# Swapping side chains on a minibinder for a Vibrio DUF4440 protein

The target is a DUF4440 domain-containing protein from Vibrio, and the sequence used here may be just one domain of it. Its binding site spans helices, strands and loops, with nonpolar side chains lying among charged ones.

Target sequence: MTNLDLEKLIIEKELSLLTFEVRHSESALKSLLSSEFLEVGASGDYFGLPEVLNELPIQNNWKCHAQDFEFRKLDENIAQLIFRAHITTRDNVVGAYSRRTSIWRLEVDGWKMVYHQGTKVDKFELKP

Starting binder, 83 residues: SKWKAFREKALAASDEELIALAEEMIRDPKYGASEEEKEALRKALREGKVEEARKLALMIYQVHNNGPYAEEVDVDELLKARQ

The predicted pose of the binder on its target:
Amino acid sequence: MTNLDLEKLIIEKELSLLTFEVRHSESALKSLLSSEFLEVGASGDYFGLPEVLNELPIQNNWKCHAQDFEFRKLDENIAQLIFRAHITTRDNVVGAYSRRTSIWRLEVDGWKMVYHQGTKVDKFELKP
Amino acid sequence: SKWKAFREKALAASDEELIALAEEMIRDPKYGASEEEKEALRKALREGKVEEARKLALMIYQVHNNGPYAEEVDVDELLKARQ
């Protein structure tokens, strides 16, 4: 697999995690998030896969627009994805802008996210 | 979690407690509300729409304090259960 092919694959996996179809499915989440997954939220909350699986969404309440992807292959089995995100409710009344990073690792059964961190940023122009 | 603690507080709040919470969210930068979100809270409070303010408070906190992969809860369902 070329580095460009790996980049496309990792971006596709990250984008799928932003969809309701994946986020309300325990089996889909486990296929994409490592058992060792950890996230540091913009508020400083710190949690792992058990917390992600504890309360799955029932409805598609919000959306996330991701843009400005930067891909870094850190090792043969470790990749980093950096991007800017806008998370908003469906009516667009509330929303937050952030820069996010994910670390993906090749495990026995595929590439899985082992780390995610978001940092709030000032509003930026959204691209199609 | 911080989200669970906030959600329980906001759901249990009396009208007076919810108004105070919304005013705190407007003034304290730790909640992360945008100027547009603060104005939506102010408008709900001016119009006496306490339940609208409760919904806004829950949505603002969840959006600004959860990541895209964090524990997600349906605010509309939480509010239905309260009634």
């Amino acid at each position: 697999m070329t580095n460009l092919d790996l980049e496309k694959l990792i971006i596709e996996k990250e984008l799928s995690l932003l969809t309701f179809e994946v986020r309300h499915s325990e089996s889909a989440l486990k296929s994409l998030l490592s058992s060792e997954f950890l996230e540091v939220g913009a508020s400083g909350d710190y949690f792992g896969l058990p917390e992600v699986l504890n309360e799955l969404p029932i409805q598609n309440n919000w959306k996330c627009h991701a843009q400005d992807f930067e891909f870094r292959k850190l090792d043969e089995n470790i990749a980093q994805l950096i991007f800017r995100a806008h998370i908003t409710t469906r009516d667009n009344v509330v929303g937050a802008y952030s820069r996010r990073t994910s670390i993906w690792r090749l495990e026995v059964d595929g590439w899985k996210m082992v780390y995610h961190q978001g940092t709030k940023v000032d509003k930026f122009e959204l691209k199609p | 979690s911080k989200w669970k603690a906030f959600r329980e507080k906001a759901l249990a709040a009396s009208d007076e407690e919810l108004i105070a919470l919304a005013e705190e969210m407007i003034r304290d930068p730790k909640y992360g509300a945008s100027e547009e979100e603060k104005e939506a809270l102010r408008k709900a409070l001016r119009e006496g729409k306490v339940e609208e303010a409760r919904k806004l408070a829950l949505m603002i906190y969840q959006v600004h304090n959860n990541g895209p992969y964090a524990e997600e809860v349906d605010v509309d369902e939480l509010l239905k259960a309260r009634q």

All structures and outcomes here come from a prediction model, and none from experiment. Each trial makes one swap in the template, meaning the best design so far, and is compared with it.

## Trial 1: E37R

With E37R in helix 3, the binder is less likely to bind, by the model. Its Glu37 rests against the target's Val94 and hydrogen bonds to the backbone of Gly95. Arginine reverses the charge and cannot accept a hydrogen bond as a carboxylate does. That may matter, but the variant is not placed reliably enough to tell.

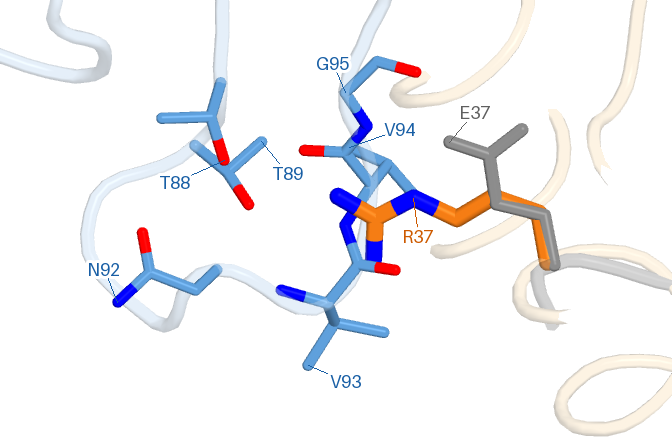
E37R overlaid on the template's pose near target Val94 and Gly95, with the old side chain gray, the new one orange and target residues blue. These views use one predicted model apiece and draw its polar contacts as dashes; the text counts only contacts that most of the models share.

## Trial 2: M59N

M59N, in helix 4, is predicted to be harmful. The binder's Met59 lies against Thr89 and Val94 of the target. Asparagine is shorter and may not span that gap, though the model finds no convincing arrangement for the complex.

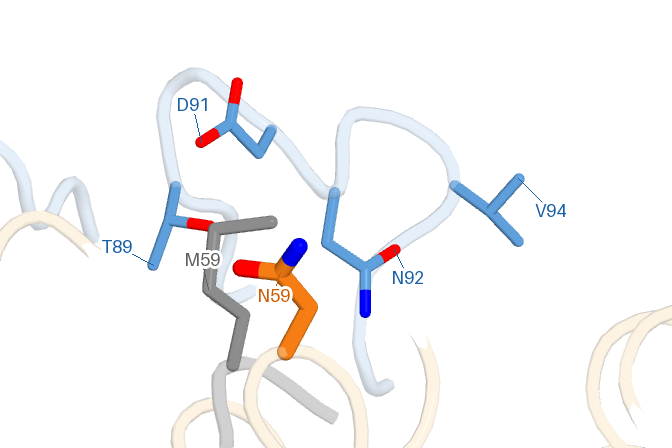
M59N with target Thr89, Asp91, Asn92 and Val94.

## Trial 3: V63S

The modelled interface deteriorates with V63S. From helix 4, the binder's Val63 nestles against target Trp62, Val94, Gly95 and Ala96. Serine offers a hydroxyl and much less nonpolar surface, probably a poor trade here. How the variant would sit is uncertain.

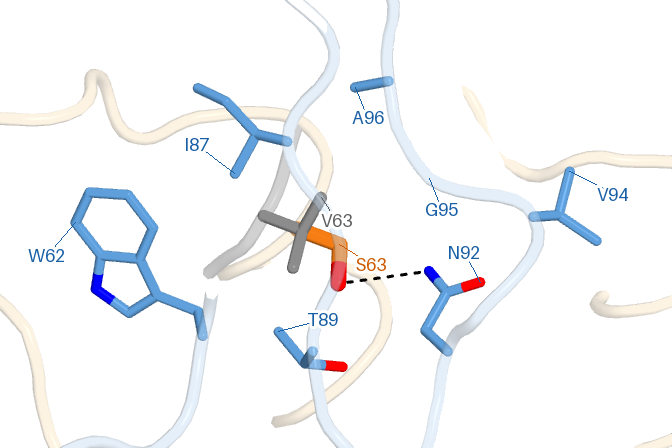
V63S beside target Trp62, Val94, Gly95 and Ala96.

## Trial 4: E37L

E37L is computed to be unfavorable. Leucine could in principle cover the target's Val94, but its side chain cannot hydrogen bond to Gly95, and no dependable pose emerges. Both replacements for binder Glu37 remove the carboxylate, which suggests that this group helps position the starting design.

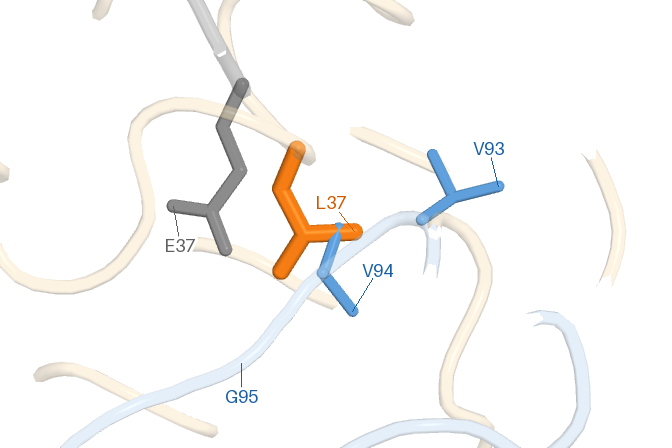
E37L superimposed on the template's pose, next to target Val93, Val94 and Gly95.

## Trial 5: Y69S

Y69S, in the loop after helix 4, is predicted to be harmless, and the template stays as it is. The binder's Tyr69 hydrogen bonds to target Glu14 and lies against Leu17, Leu18, Met113 and His116. Serine only grazes Arg23, Glu39, Phe47 and His116, and binder Lys2 also leaves target Asp45. The contacts do not explain why so much can be lost at so little cost.

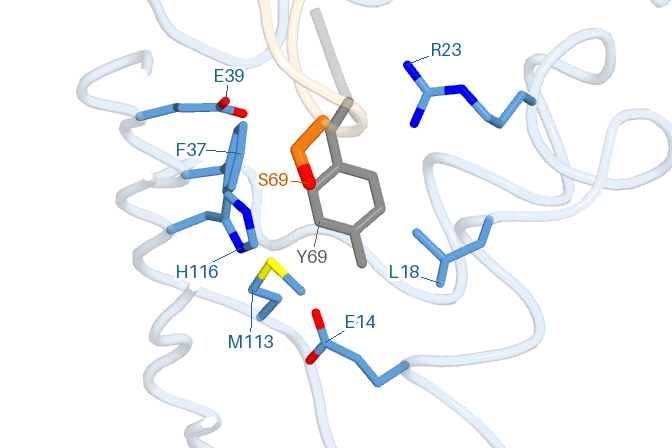
Y69S among target Glu14, Leu18, Met113 and His116.

## Trial 6: V63E

V63E makes the binder less likely to bind, by the model. The swap puts a charge where valine meets the target's Trp62 and the Val94 to Ala96 stretch. Shielding a carboxylate from water is costly without a partner, a plausible cause, although the variant's position is unresolved.

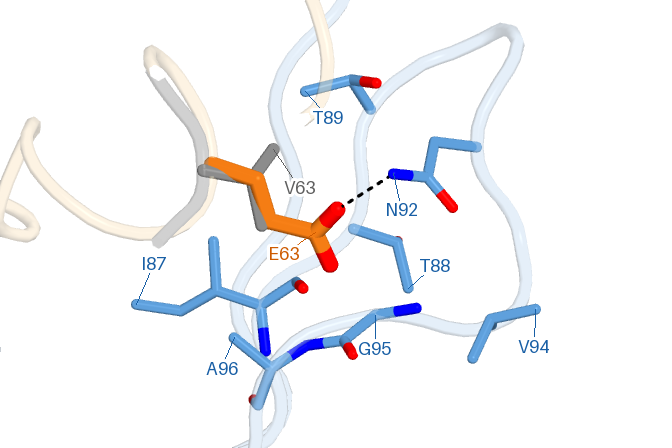
V63E with target Ile87, Val94, Gly95 and Ala96.

## Trial 7: P68L

The modelled interface improves greatly with P68L, and this design becomes the template. In the binder's loop, Pro68 touches target Leu18, Ile87 and Arg100, and its backbone hydrogen bonds to Arg23. Leucine keeps all of these, extends to Trp62, Cys64 and His116, and adds a backbone hydrogen bond to Glu39.

Leucine probably fills this largely nonpolar pocket better, and unlike proline it has a backbone NH to donate. Its neighbors adjust too. Binder Tyr69 gains contact with target Phe37 and a backbone bond to Glu39, Val63 trades target Trp62 for Thr88, and Glu72 loses its hydrogen bond to Trp62.

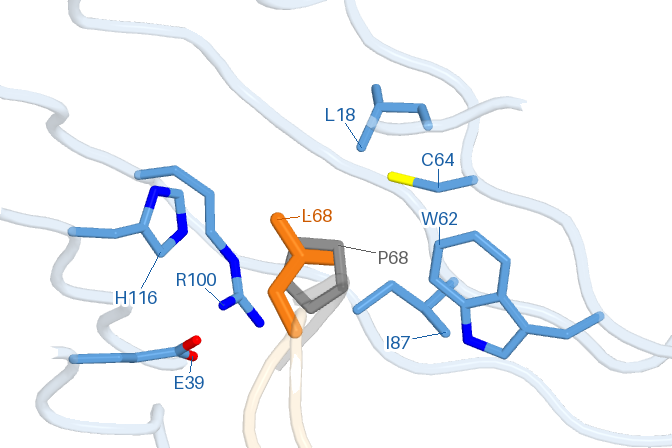
P68L surrounded by target Leu18, Glu39, Trp62, Cys64, Ile87, Arg100 and His116.

## Trial 8: E36W

E36W, in helix 3, is computed to be strongly unfavorable. The binder's Glu36 has no lasting contact with the target, and the variant cannot be placed with confidence, so contacts offer no explanation. A bulky indole might crowd the nearby target loop or disturb the binder's own helix.

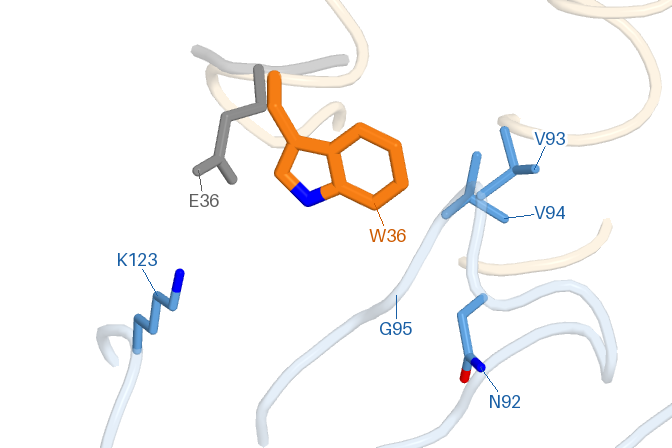
E36W mapped onto the template's pose, with target Asn92, Val93, Val94, Gly95 and Lys123.

## Trial 9: V63L

With V63L, the binder is far less likely to bind, by the model. Leucine keeps target Gly95 and Ala96 but exchanges valine's Thr88 and Val94 for Ile87 and Asn92. Binder Glu37 moves from Val94 and Gly95 to Asn92, Arg7 loses its salt bridge to target Glu55, and Asp76 comes near the like-charged target Asp91. One extra carbon and a different branch point seem enough to upset the fit.

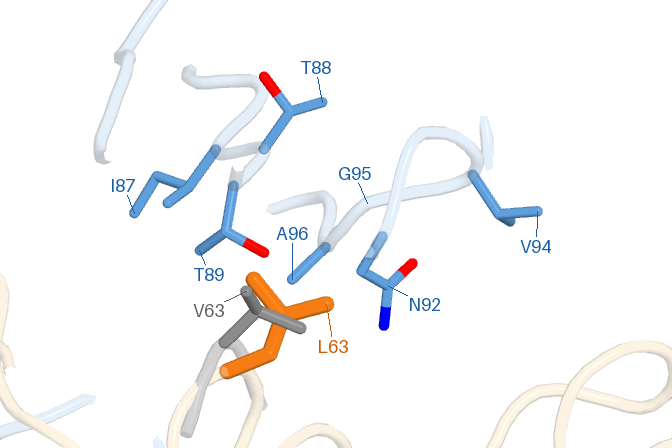
V63L with target Ile87, Thr88, Asn92, Val94, Gly95 and Ala96.

## Trial 10: V63T

V63T is predicted to be very harmful. Threonine has nearly valine's shape, with a hydroxyl in place of one methyl, yet the model cannot settle on a pose. The surface formed by target Thr88, Val94, Gly95 and Ala96 appears to need nonpolar character as well as the proper size.

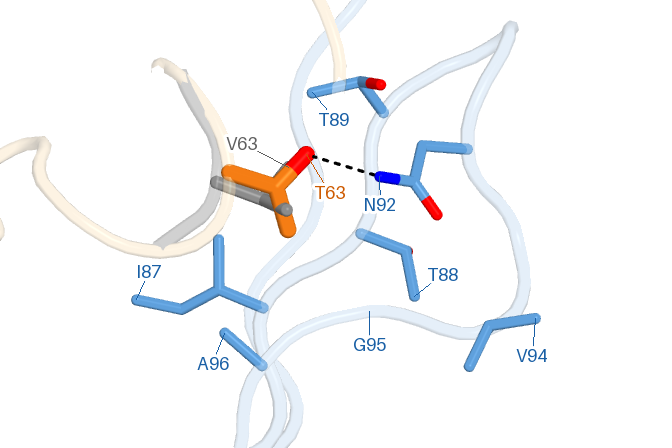
V63T facing target Thr88, Val94, Gly95 and Ala96.

## Trial 11: I60F

The modelled interface deteriorates with I60F, in helix 4. The binder's Ile60 only brushes target Val94, whereas phenylalanine leans on Asn92. Binder Met59 shifts from target Thr89 and Val93 toward Asp91, and Glu37 trades its Gly95 bond for one to Asn92. The ring may force a rearrangement that a new salt bridge, from binder Asp74 to target Arg90, does not repay.

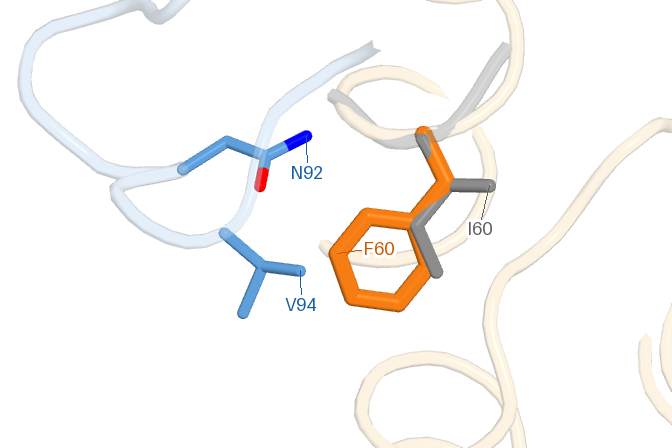
I60F near target Asn92 and Val94.

## Trial 12: V63F

V63F is computed to be highly unfavorable. Phenylalanine is nonpolar, but its ring is probably too large for the space valine occupies against target Gly95 and Ala96. No trustworthy pose is available to confirm a clash.

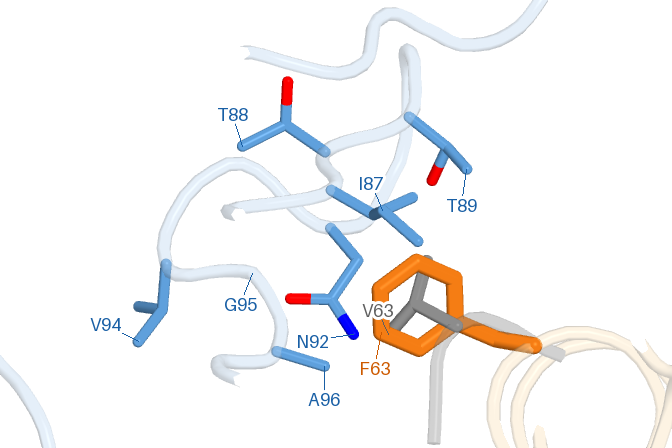
V63F alongside target Thr88, Val94, Gly95 and Ala96.

## Trial 13: V63N

V63N leaves the binder much less likely to bind, by the model. A polar amide replaces valine's methyl groups beside target Gly95 and Ala96, and the placement again becomes uncertain. Every substitute at binder position 63 is more polar or larger than valine, which points to a snug, nonpolar fit.

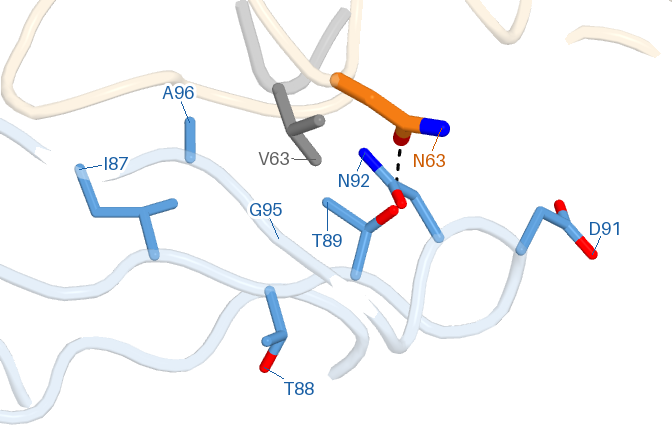
V63N with target Thr88, Asn92, Gly95 and Ala96.

## Trial 14: L68V

L68V is predicted to be harmful. Valine keeps the backbone bonds to target Arg23 and Glu39 and still touches Trp62 and Arg100, but no longer reaches Leu18, Cys64, Ile87 or His116. Binder Glu71 also slips off target Glu55. Since the hydrogen bonds survive, leucine's advantage probably lies in how deeply it fills the pocket.

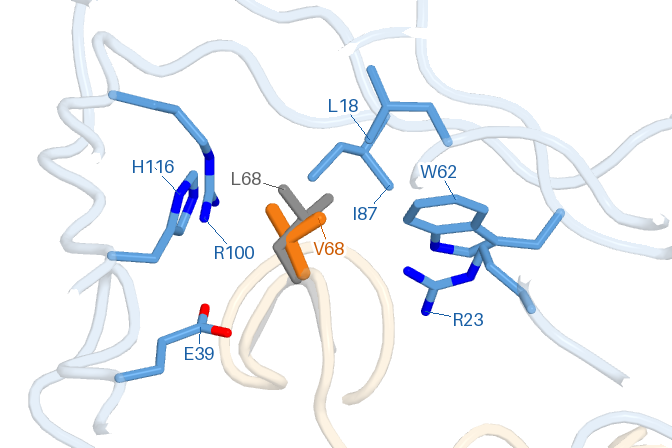
L68V amid target Leu18, Arg23, Glu39, Trp62, Ile87, Arg100 and His116.

## Trial 15: E77K

E77K, in helix 5, is computed to be unfavorable. Either side chain merely skims the target's Gln59, so direct contacts do not account for the result. Reversing the charge may affect the binder's own helix or longer-range electrostatics.

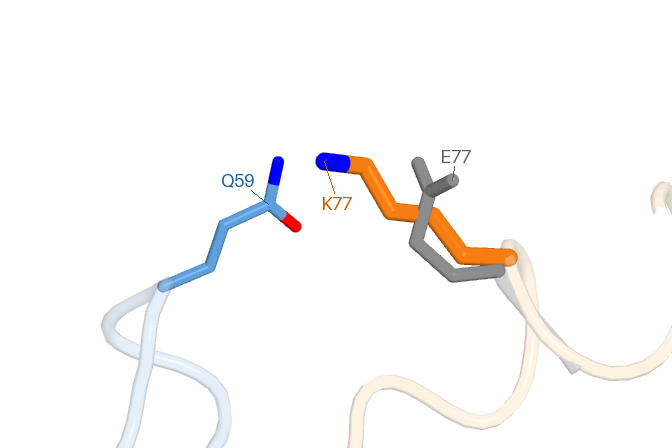
E77K next to target Gln59.

## Trial 16: M59Q

The modelled interface is essentially unchanged by M59Q, so the swap is not kept. Methionine touches target Thr89, Val93 and Val94. Glutamine retains Thr89 and Val94 and hydrogen bonds to Asp91, while binder Glu72 regains its bond to target Trp62. A polar group seems acceptable here on a side chain longer than asparagine.

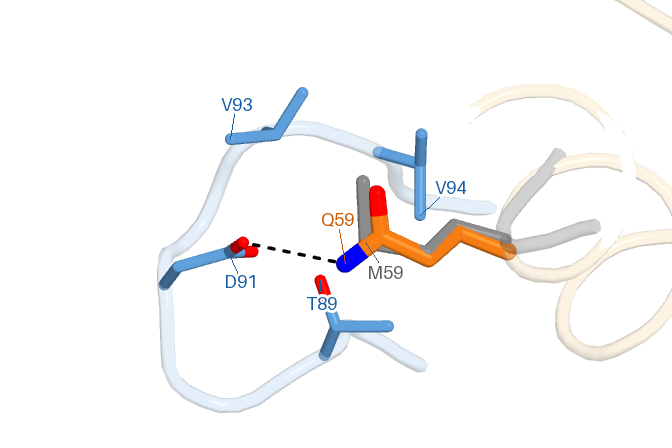
M59Q with target Thr89, Asp91, Val93 and Val94.

## Trial 17: E72W

With E72W the binder is more likely to bind, by the model, and the swap enters the template. The binder's loop residue Glu72 forms a salt bridge with target Arg23 and touches Pro57 and Trp62. Tryptophan gives up Arg23 and Pro57 and spreads across Trp62, Ile87 and Thr89. It shares two of those partners with binder Leu68, so it plausibly enlarges the same buried patch.

Elsewhere, binder Lys2 and Lys30 gain backbone hydrogen bonds with target Asp45 and Lys120, respectively. Arg7 loses its salt bridge to target Glu55, and Glu37 moves from Val94 and Gly95 to Asn92. That move also occurs with V63L and I60F, so it does not foretell an outcome.

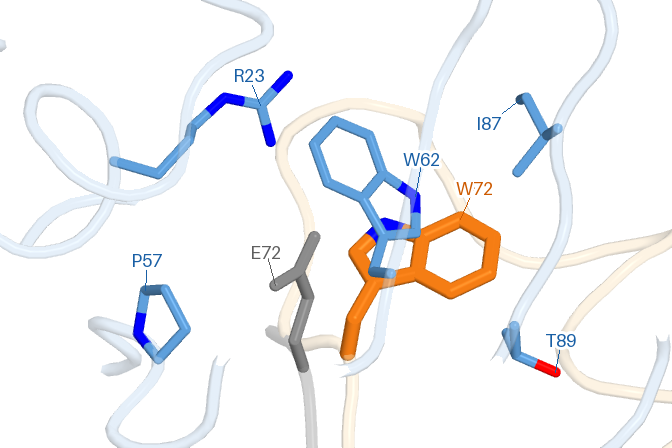
E72W with target Arg23, Pro57, Trp62, Ile87 and Thr89.

## Trial 18: K4R

K4R, in helix 1, is predicted to be harmless but no real help, and the template keeps lysine. Binder Lys4 has no persistent partner, while arginine forms a salt bridge with target Glu55, as does Arg7 once more. Binder Glu37 returns from Asn92 to Val94 and Gly95, Lys30 loses target Lys120, and Met59 leaves Asp91. These changes may cancel, and exposed salt bridges often contribute little.

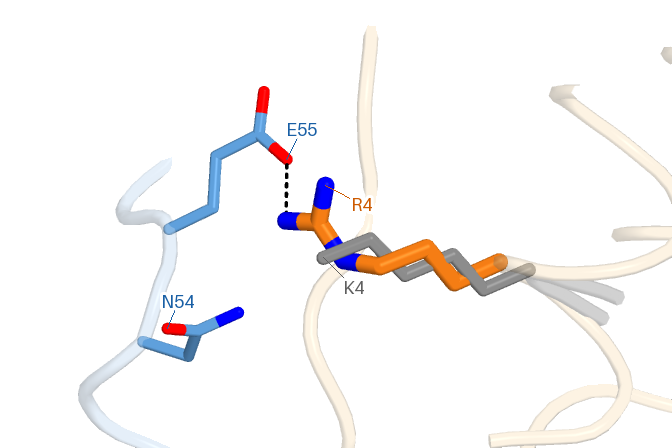
K4R near target Asn54 and Glu55.

## Trial 19: M59E

M59E is computed to be favorable and is carried forward. In this template, binder Met59 rests only on target Asp91. Glutamate hydrogen bonds to Thr89, although it sits near Asp91's negative charge. Binder Lys55 gains a salt bridge to Asp91 and Asp74 moves away from it, which may offset the repulsion. Length could explain why glutamate and glutamine are accepted while asparagine is not, though each is tested in a different template.

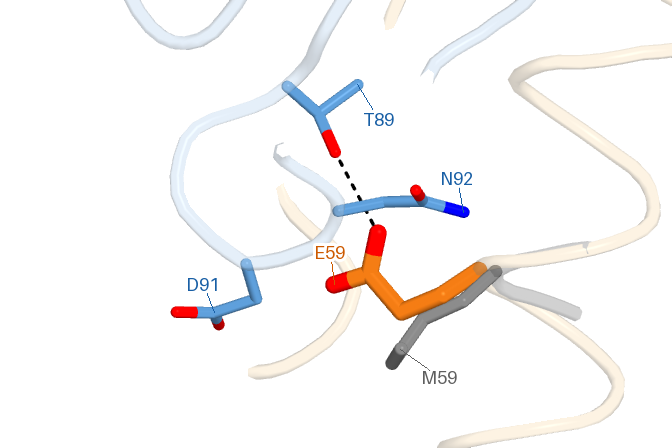
M59E with target Thr89, Asp91 and Asn92.

## What this target wants from a binder

The best design combines P68L, E72W and M59E. Its predicted interface is confident and much better than the starting one.

Final binder: SKWKAFREKALAASDEELIALAEEMIRDPKYGASEEEKEALRKALREGKVEEARKLALEIYQVHNNGLYAEWVDVDELLKARQ

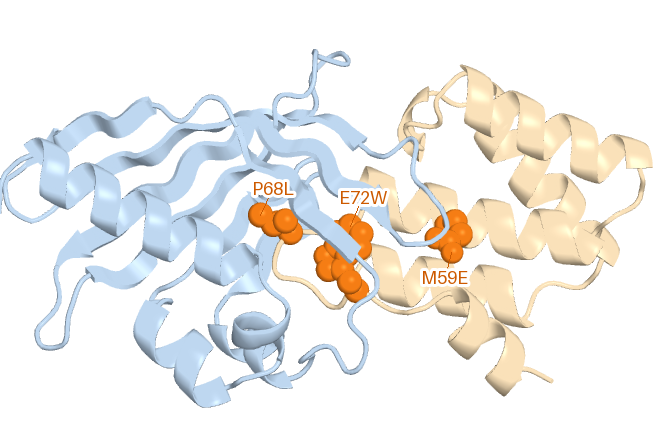
The whole final complex, with the target pale blue, the binder pale orange and side chains that differ from the start as orange spheres.

The predictions favor a nonpolar core built on the binder's loop. Position 68 does best with leucine, which reaches target Leu18, Trp62, Cys64 and Ile87 while its backbone bonds to Arg23 and Glu39. At position 72, a broad aromatic ring over Trp62, Ile87 and Thr89 is preferred to a salt-bridging glutamate. Tyr69 touches much of the target, but its importance is unclear, since serine does about as well in the starting design.

Along the target's Thr88 to Ala96 stretch, the model favors compact, nonpolar valine at binder position 63. It also favors glutamate at 59, bonded to Thr89, with binder Lys55 nearby to pair with Asp91. Glutamate at 37 outperforms both alternatives tried in the starting design.

The predictions argue against larger or more polar residues at binder position 63, shorter ones at 68, and asparagine at 59. They also disfavor the aromatic swaps at 36 and 60 and the charge reversals at 37 and 77, so even a position with little target contact is not necessarily free to change.